Student: The target is a DinB family protein from Chitinophagales.

Target sequence: MQVKTNAGYIFDQLSFLLQSLTDEQYHWSCEEFYGASIGKHYRHIIEFFQCVSVADQTGTICYDNRPRDERIEKIRSFALQALSDLQTELSEIDDSKILTMIGDISAGNNSEGSVMSTSLFREFHYAIEHAIHHMAILKMGIRHAFPDILIPDEFGVAPSTVRFRRFIELAS

Starting binder sequence: SEERRRERDRAILEAAAELYERRGIFAPWLPDGEFPAPIIALYAIAYLEQHGGDPADLARFRELLAQ

Tutor: Every structure and binding outcome here is predicted by computation rather than measured.

Student: The first round makes L65Y. Binder Leu65, in helix 3, only grazes target Tyr34. What does a larger side chain do?

Tutor: Predicted binding is reduced, so the starting sequence remains the working design. The variant cannot be placed reliably on the target. A bulky ring may fit this position poorly, but there are no contacts to confirm that.

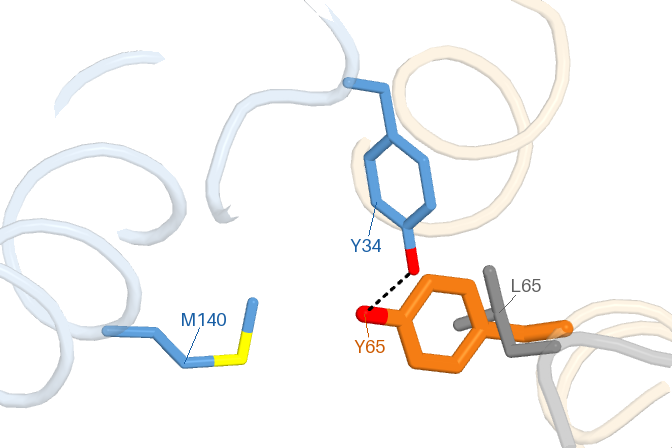
Binder L65Y is shown near target Tyr34 and Met140, with the old side chain gray, the new one orange and target residues blue. These views use one predicted model apiece and draw its polar contacts as dashes; some don't hold up in repeat predictions, and the text doesn't count them.

Student: Next come E34D and H51E. Binder Glu34, in a loop, forms salt bridges with target Arg43, Arg66 and Arg68, a hydrogen bond to His44 and a backbone hydrogen bond to Lys40. Binder His51, in helix 2, hydrogen-bonds to target Glu129.

Tutor: The predicted effect is negative, and neither is kept. Asp34 retains the charge but loses the bridge to target Arg68 and the hydrogen bond to His44, probably because it is shorter. Glu51 puts a negative charge beside target Glu129. Either lost reach or repulsion could be responsible.

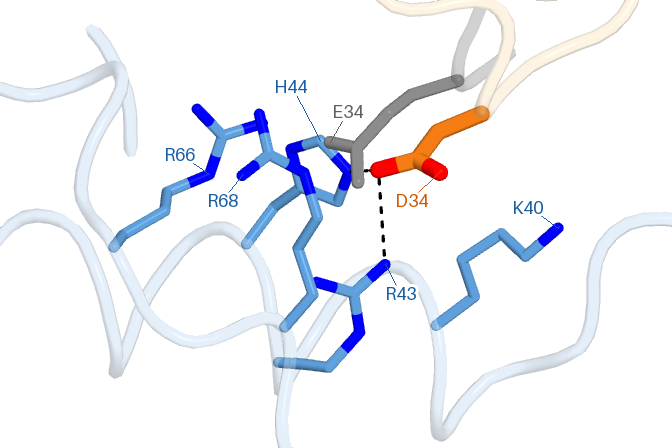
Binder E34D is shown with target Lys40, Arg43, His44, Arg66 and Arg68.

Student: What about I39L? Binder Ile39, in helix 2, rests against target Phe33, Tyr34, His41 and Ile137.

Tutor: Predicted binding is sharply reduced, and the substitution is dropped. No dependable bound arrangement emerges. Leucine has the same size as isoleucine but branches farther from the backbone, so shape may matter more here than hydrophobicity alone.

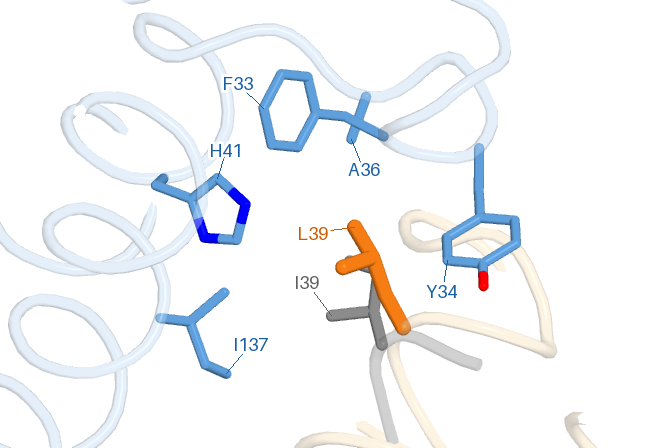
Binder I39L is shown with target Phe33, Tyr34, Ala36, His41 and Ile137.

Student: This round pairs R5E with F26L. Binder Arg5, in helix 1, has no lasting target contact. The binder's loop residue Phe26 lies against target Tyr63, Met101 and Tyr126, with a backbone hydrogen bond to Tyr126.

Tutor: Predicted binding is essentially unchanged, and the working design stays. Glu5 also remains off the target. Leu26 keeps only the Met101 contact and the backbone bond, while binder Trp29 loses touch with target His130. What survives is apparently enough.

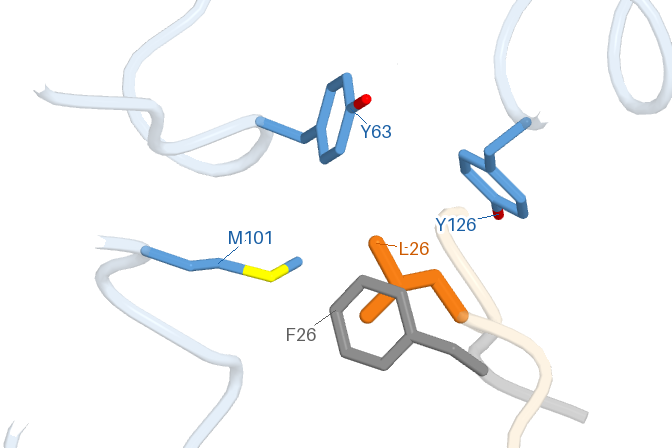
Binder F26L is shown with target Tyr63, Met101 and Tyr126.

Student: And L42M with Y43N, both in helix 2? Binder Leu42 touches target Ile137 and Met140, and binder Tyr43 sits against target His130, His133, His134 and Ile137.

Tutor: The predicted effect is strongly negative, so both are discarded. The binder has no trustworthy placement. A small, polar asparagine probably cannot cover the surface that the tyrosine ring does, though the more flexible methionine may contribute too.

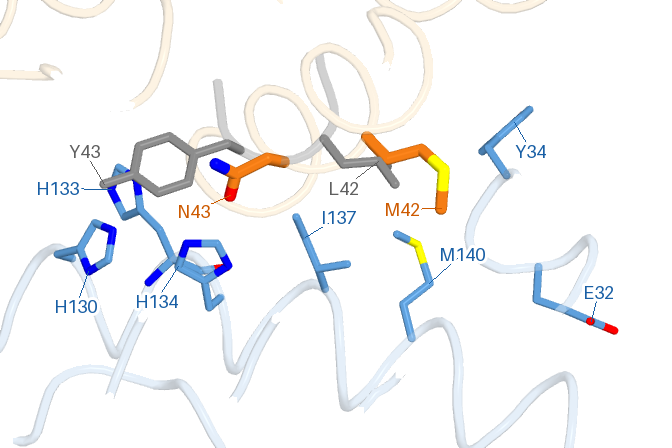
Binder Y43N and L42M are shown with target residues including His130, His133, His134, Ile137 and Met140.

Student: Now I39L comes with Q50L. Binder Ile39 contacts target Phe33, Tyr34, His41 and Ile137, while binder Gln50, in helix 2, touches and hydrogen-bonds to target His133.

Tutor: The pair reduces predicted binding and is not kept. The drop is smaller than with I39L alone, hinting that Leu50 compensates somewhat. The complex is again too uncertain to show how.

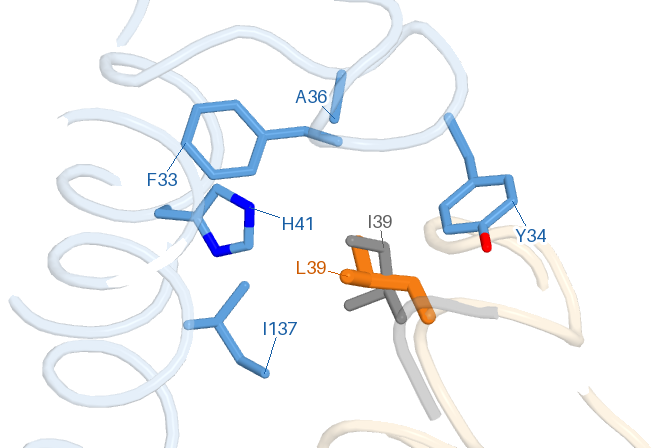
Binder I39L is shown among target Phe33, Tyr34, Ala36, His41 and Ile137.

Student: What happens with E49S? Binder Glu49 is in helix 2 and makes no consistent contact with the target.

Tutor: The predicted effect is neutral, and Glu49 stays. Serine does not engage the target either, which likely explains the indifference. Binder Ile39 loses its contact with target Phe33 at no evident cost.

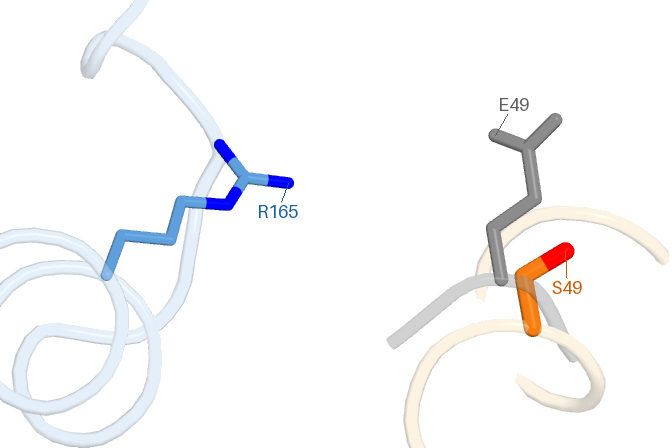
Binder E49S is shown with target Arg165.

Student: Next are P28K and Q50E. Binder Pro28, in the loop, brushes target Asp64 and Tyr126, and binder Gln50 hydrogen-bonds to target His133.

Tutor: Predicted binding is about the same, so neither is adopted. Lys28 lies along target Tyr63, Met101 and Tyr126, with a salt bridge to Glu123 and a backbone hydrogen bond to Tyr126. Binder Phe26 loses its own bond to that tyrosine. Glu50 leaves target His133 to touch Ala158 and hydrogen-bond to Thr161. The gains and losses may cancel.

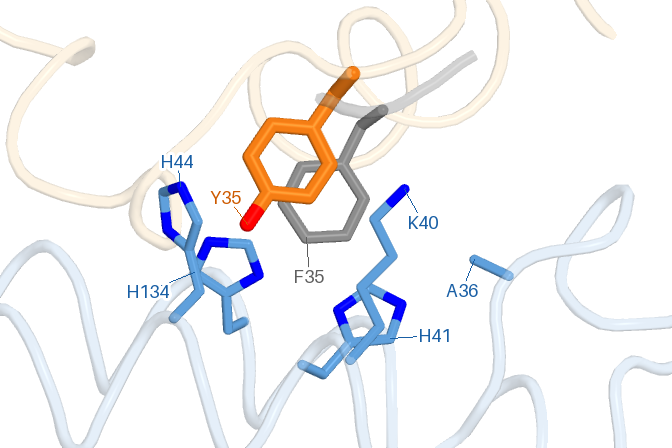
Binder F35Y is shown with target Ala36, Lys40, His41, His44 and His134.

Student: The round just before that one makes F35Y. Binder Phe35, in the loop, nestles among target Ala36, Lys40, His41, His44 and His134.

Tutor: Predicted binding is greatly reduced, and Phe35 stays. The variant finds no convincing position on the target. Tyrosine adds only a hydroxyl, which suggests a snug site with no room, or no hydrogen-bonding partner, for that group.

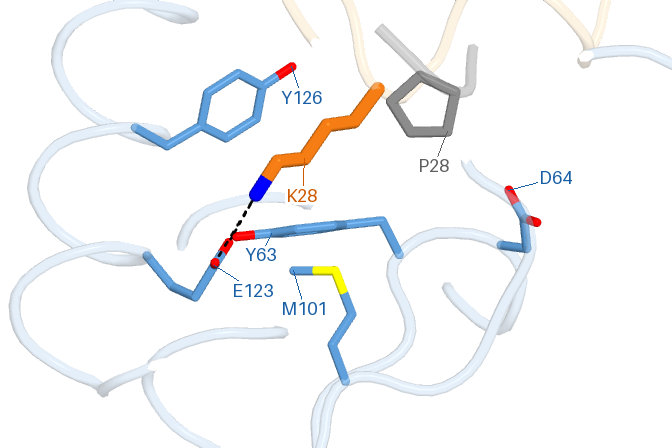
Binder P28K is shown with target Tyr63, Asp64, Met101, Glu123 and Tyr126.

Student: How do F26Y and I39V fare? Binder Phe26 contacts target Tyr63, Met101 and Tyr126, and binder Ile39 contacts target Phe33, Tyr34, His41 and Ile137.

Tutor: Predicted binding is improved, and both enter the working design. Tyr26 keeps target Tyr63, Met101 and the backbone bond to Tyr126. Val39 touches only target Tyr34, and binder Gln50 loses its hydrogen bond to target His133. These contacts do not explain the gain, and neither substitution can be credited alone. Valine does share isoleucine's branching next to the backbone, which may be why it is accommodated where leucine is not.

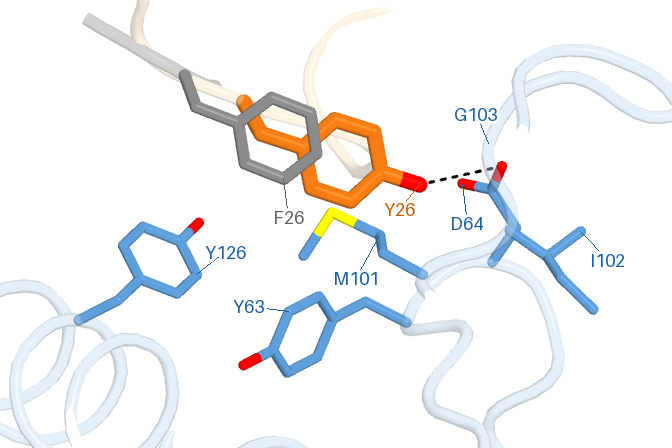
Binder F26Y is shown with target Tyr63, Asp64, Met101, Ile102, Gly103 and Tyr126.

Student: On that design, what does L42V do? Binder Leu42 now meets target Tyr34, Ile137 and Met140.

Tutor: Its predicted effect is negative, so leucine is retained. Val42 still reaches target Tyr34 and Met140 but not Ile137, and binder Ala46 loses contact with target His133. This hydrophobic patch seems to need leucine's extra length.

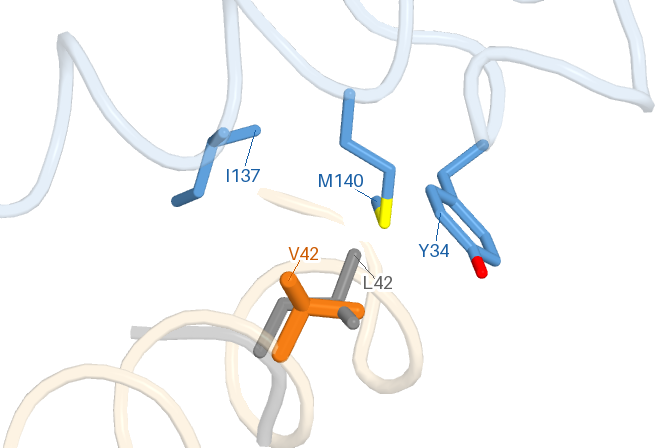
Binder L42V is shown with target Tyr34, Ile137 and Met140.

Student: Then come Y26L and L65V. Binder Tyr26 touches target Tyr63 and Met101 and has the backbone bond to Tyr126. Binder Leu65 just skims target Tyr34.

Tutor: There is no real change in predicted binding, and the working design stands. Leu26 has only a glancing contact with target Tyr126, while Val65 settles against target Tyr34. A gain at one site might offset a loss at the other, although leucine at position 26 is also tolerated in the earlier pairing.

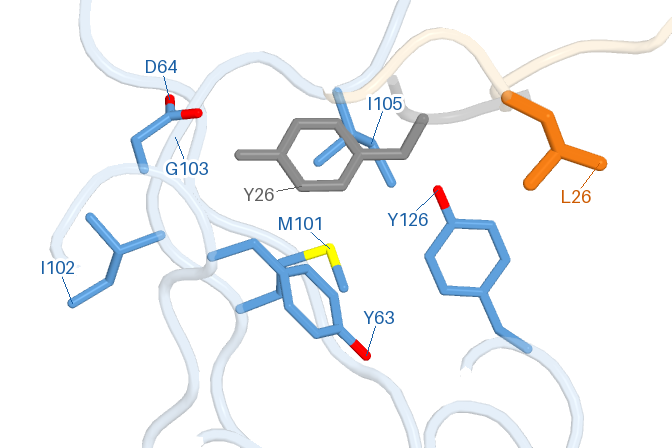
Binder Y26L is shown with target residues including Tyr63, Met101 and Tyr126.

Student: What about W29H with E34K? Binder Trp29, in the loop, lies against target His44, Phe48 and His130. Binder Glu34 pairs with target Arg43, Arg66 and Arg68.

Tutor: Together they greatly reduce predicted binding and are rejected. No reliable complex is predicted. Lysine would bring a positive charge into a cluster of arginines, and histidine offers much less hydrophobic surface than tryptophan. Both are plausible causes, and this round cannot separate them.

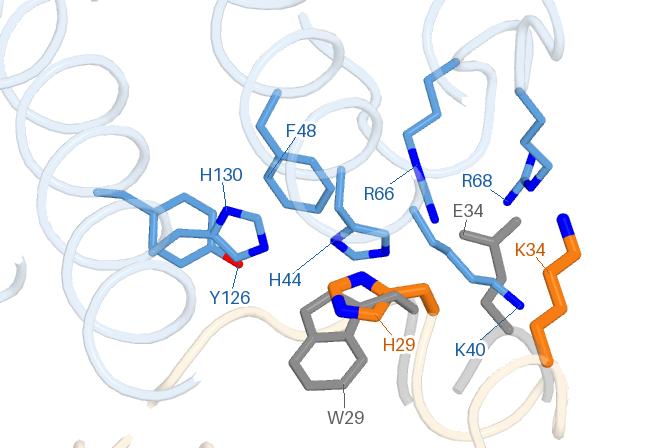
Binder W29H and E34K are laid onto the earlier design's pose, with target Lys40, His44, Phe48, Arg66, Arg68, Tyr126 and His130.

Student: The next substitution is Y47F. Binder Tyr47, in helix 2, leans on target His133.

Tutor: Predicted binding is effectively unchanged, and Tyr47 stays. Phe47 makes the same contact, so the ring probably does the work and the hydroxyl is dispensable.

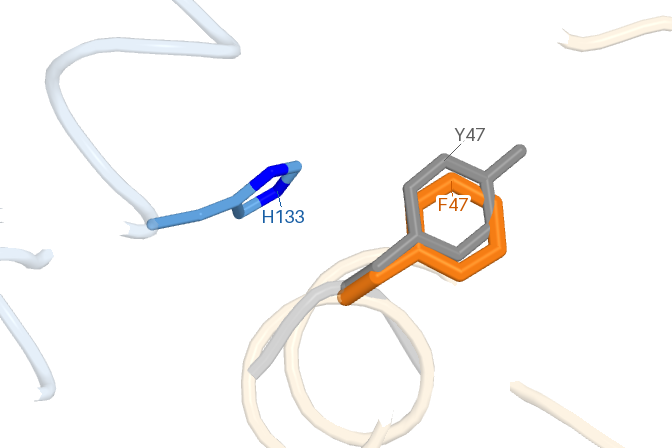
Binder Y47F is shown with target His133.

Student: And D32T with A46Q? Binder Asp32, in the loop, forms salt bridges with target Arg66 and Arg68. Binder Ala46, in helix 2, sits against target His133.

Tutor: The predicted effect is strongly negative, and neither goes forward. The binder's placement becomes uncertain. Threonine lacks the charge for those salt bridges, and glutamine may be too large where alanine lets the helix approach closely. Either or both could account for the loss.

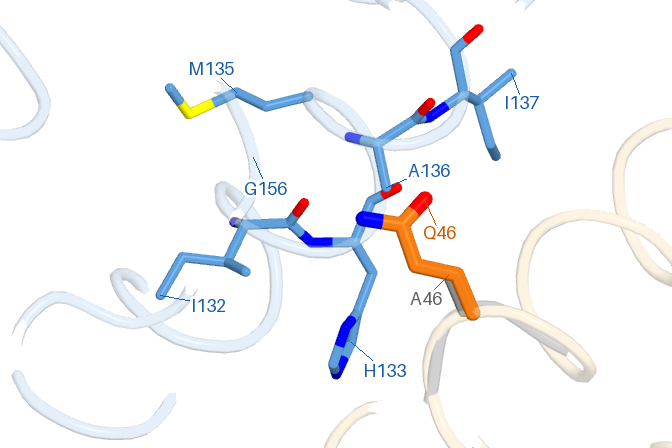
Binder A46Q is laid onto the earlier design's pose, with target residues including Ile132, His133, Ala136 and Ile137.

Student: What does P31R do? Binder Pro31 is in the loop, with no persistent target contact.

Tutor: It improves predicted binding, so Arg31 joins the working design. The arginine has no persistent contact either, and binder Tyr26 loses touch with target Tyr63, so the contacts leave the gain unexplained. Proline restricts the backbone, and replacing it might let the loop settle more comfortably.

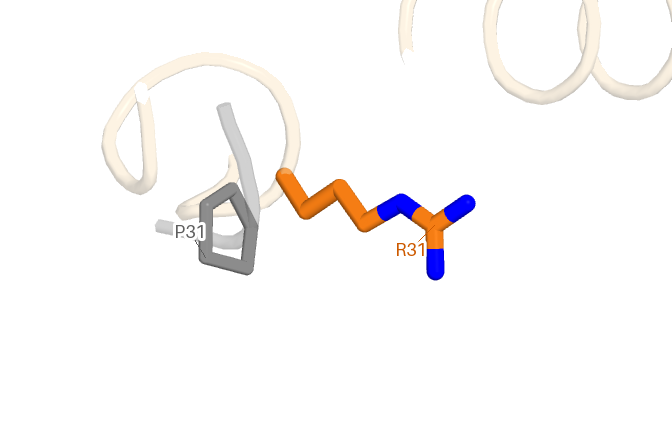
Binder P31R is shown, with no target residue close enough to be drawn.

Student: Now Y43T and H51Y. Binder Tyr43 contacts target His130, His133, His134 and Ile137, and here also hydrogen-bonds to His133. Binder His51 hydrogen-bonds to target Glu129.

Tutor: Predicted binding is much reduced, and the pair is dropped. Thr43 touches only target His133. Tyr51 reaches target Ile132 and Val157 and hydrogen-bonds to the backbone of Gly156. Other contacts shift too: binder Tyr20 and Ile25 now meet target His133, while binder Pro36 loses target Tyr34, Leu42 loses target Ile137, and Tyr26 loses its backbone bond. Removing the ring at position 43 may unseat the binder, though Tyr51 could also pull it out of place.

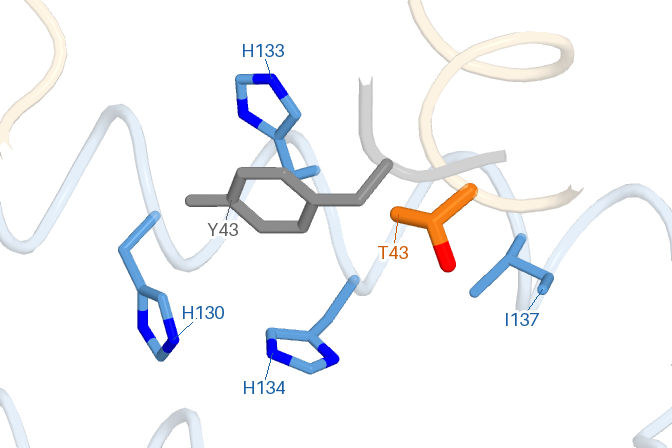
Binder Y43T is shown with target His130, His133, His134 and Ile137.

Student: What about D32N with E34I? Binder Asp32 currently pairs with target Arg66. Binder Glu34 pairs with target Arg43, Arg66 and Arg68 and has its backbone bond to Lys40.

Tutor: The predicted effect is large and negative, so both acidic residues stay. The variant has no well-defined bound position. Both substitutions remove a negative charge facing the target's arginines, which suggests that this charge pairing matters, without showing each residue's share.

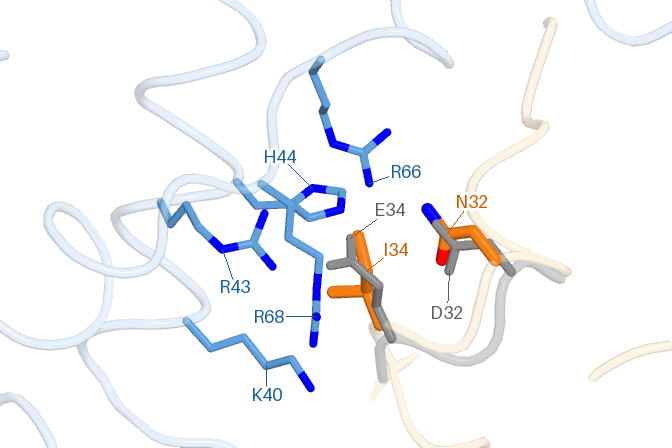
Binder E34I and D32N are laid onto the earlier design's pose, with target Lys40, Arg43, His44, Arg66 and Arg68.

Student: This round makes Y20F and A37P. Neither binder Tyr20, in helix 1, nor Ala37, in helix 2, contacts the target consistently.

Tutor: The predicted effect is positive, and both are carried forward. Neither new residue engages the target, and binder Tyr43 loses its contact with target Ile137, so the interface offers no explanation. Proline often suits the start of a helix, and phenylalanine might pack better within the binder, but these are guesses about an unseparated pair.

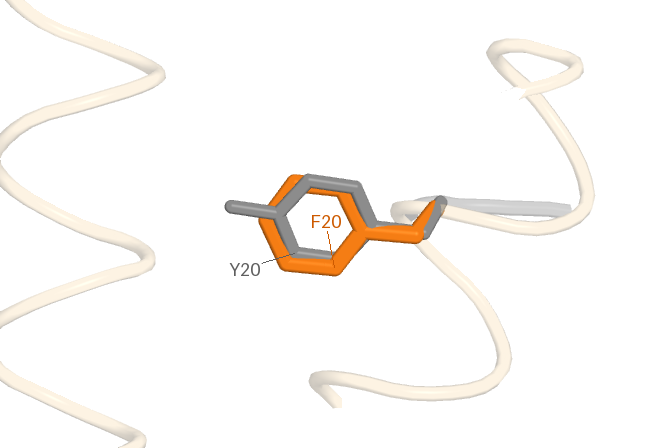
Binder Y20F is shown, with no target residue near enough to be drawn.

Student: Which design is best overall?

Tutor: The one carrying Y20F, F26Y, P31R, A37P and I39V. Its predicted binding is greatly improved over the start, and its interface is modelled with confidence.

Final binder sequence: SEERRRERDRAILEAAAELFERRGIYAPWLRDGEFPPPVIALYAIAYLEQHGGDPADLARFRELLAQ

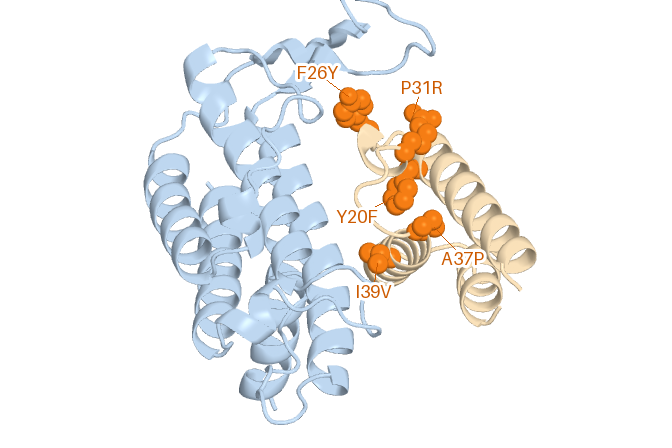
The whole final complex is shown with the target pale blue, the binder pale orange and side chains that differ from the start as orange spheres.

Student: So what does this target want from a binder?

Tutor: In the binder's loop, the predictions favor acidic and aromatic side chains. Asp32 and Glu34 face the target's cluster of Arg43, Arg66 and Arg68. Binder Phe35 fits among target Lys40, His41, His44 and His134, and binder Trp29 covers target His44, Phe48 and His130. Position 26 is more forgiving, though in the final model its tyrosine touches target Tyr63, Met101 and Gly103 and hydrogen-bonds to Asp64 and the backbone of Asp104.

Along helix 2, they favor valine or isoleucine at 39 beside target Tyr34, leucine at 42 against target Ile137 and Met140, and tyrosine at 43 over target His130, His133 and His134. The binder's small Ala46 and an aromatic ring at 47 add to the contact with target His133.

The predictions argue against Tyr35, Leu39, Val42 and Tyr65 in the binder, each tried alone. With less certainty, because the substitutions come in pairs, they also disfavor removing or reversing the loop's negative charges, shrinking positions 29, 34 or 43, enlarging 46, and placing an acid at 51 beside target Glu129. They favor keeping the main contacts intact while varying positions off the interface, such as 20, 31 and 37.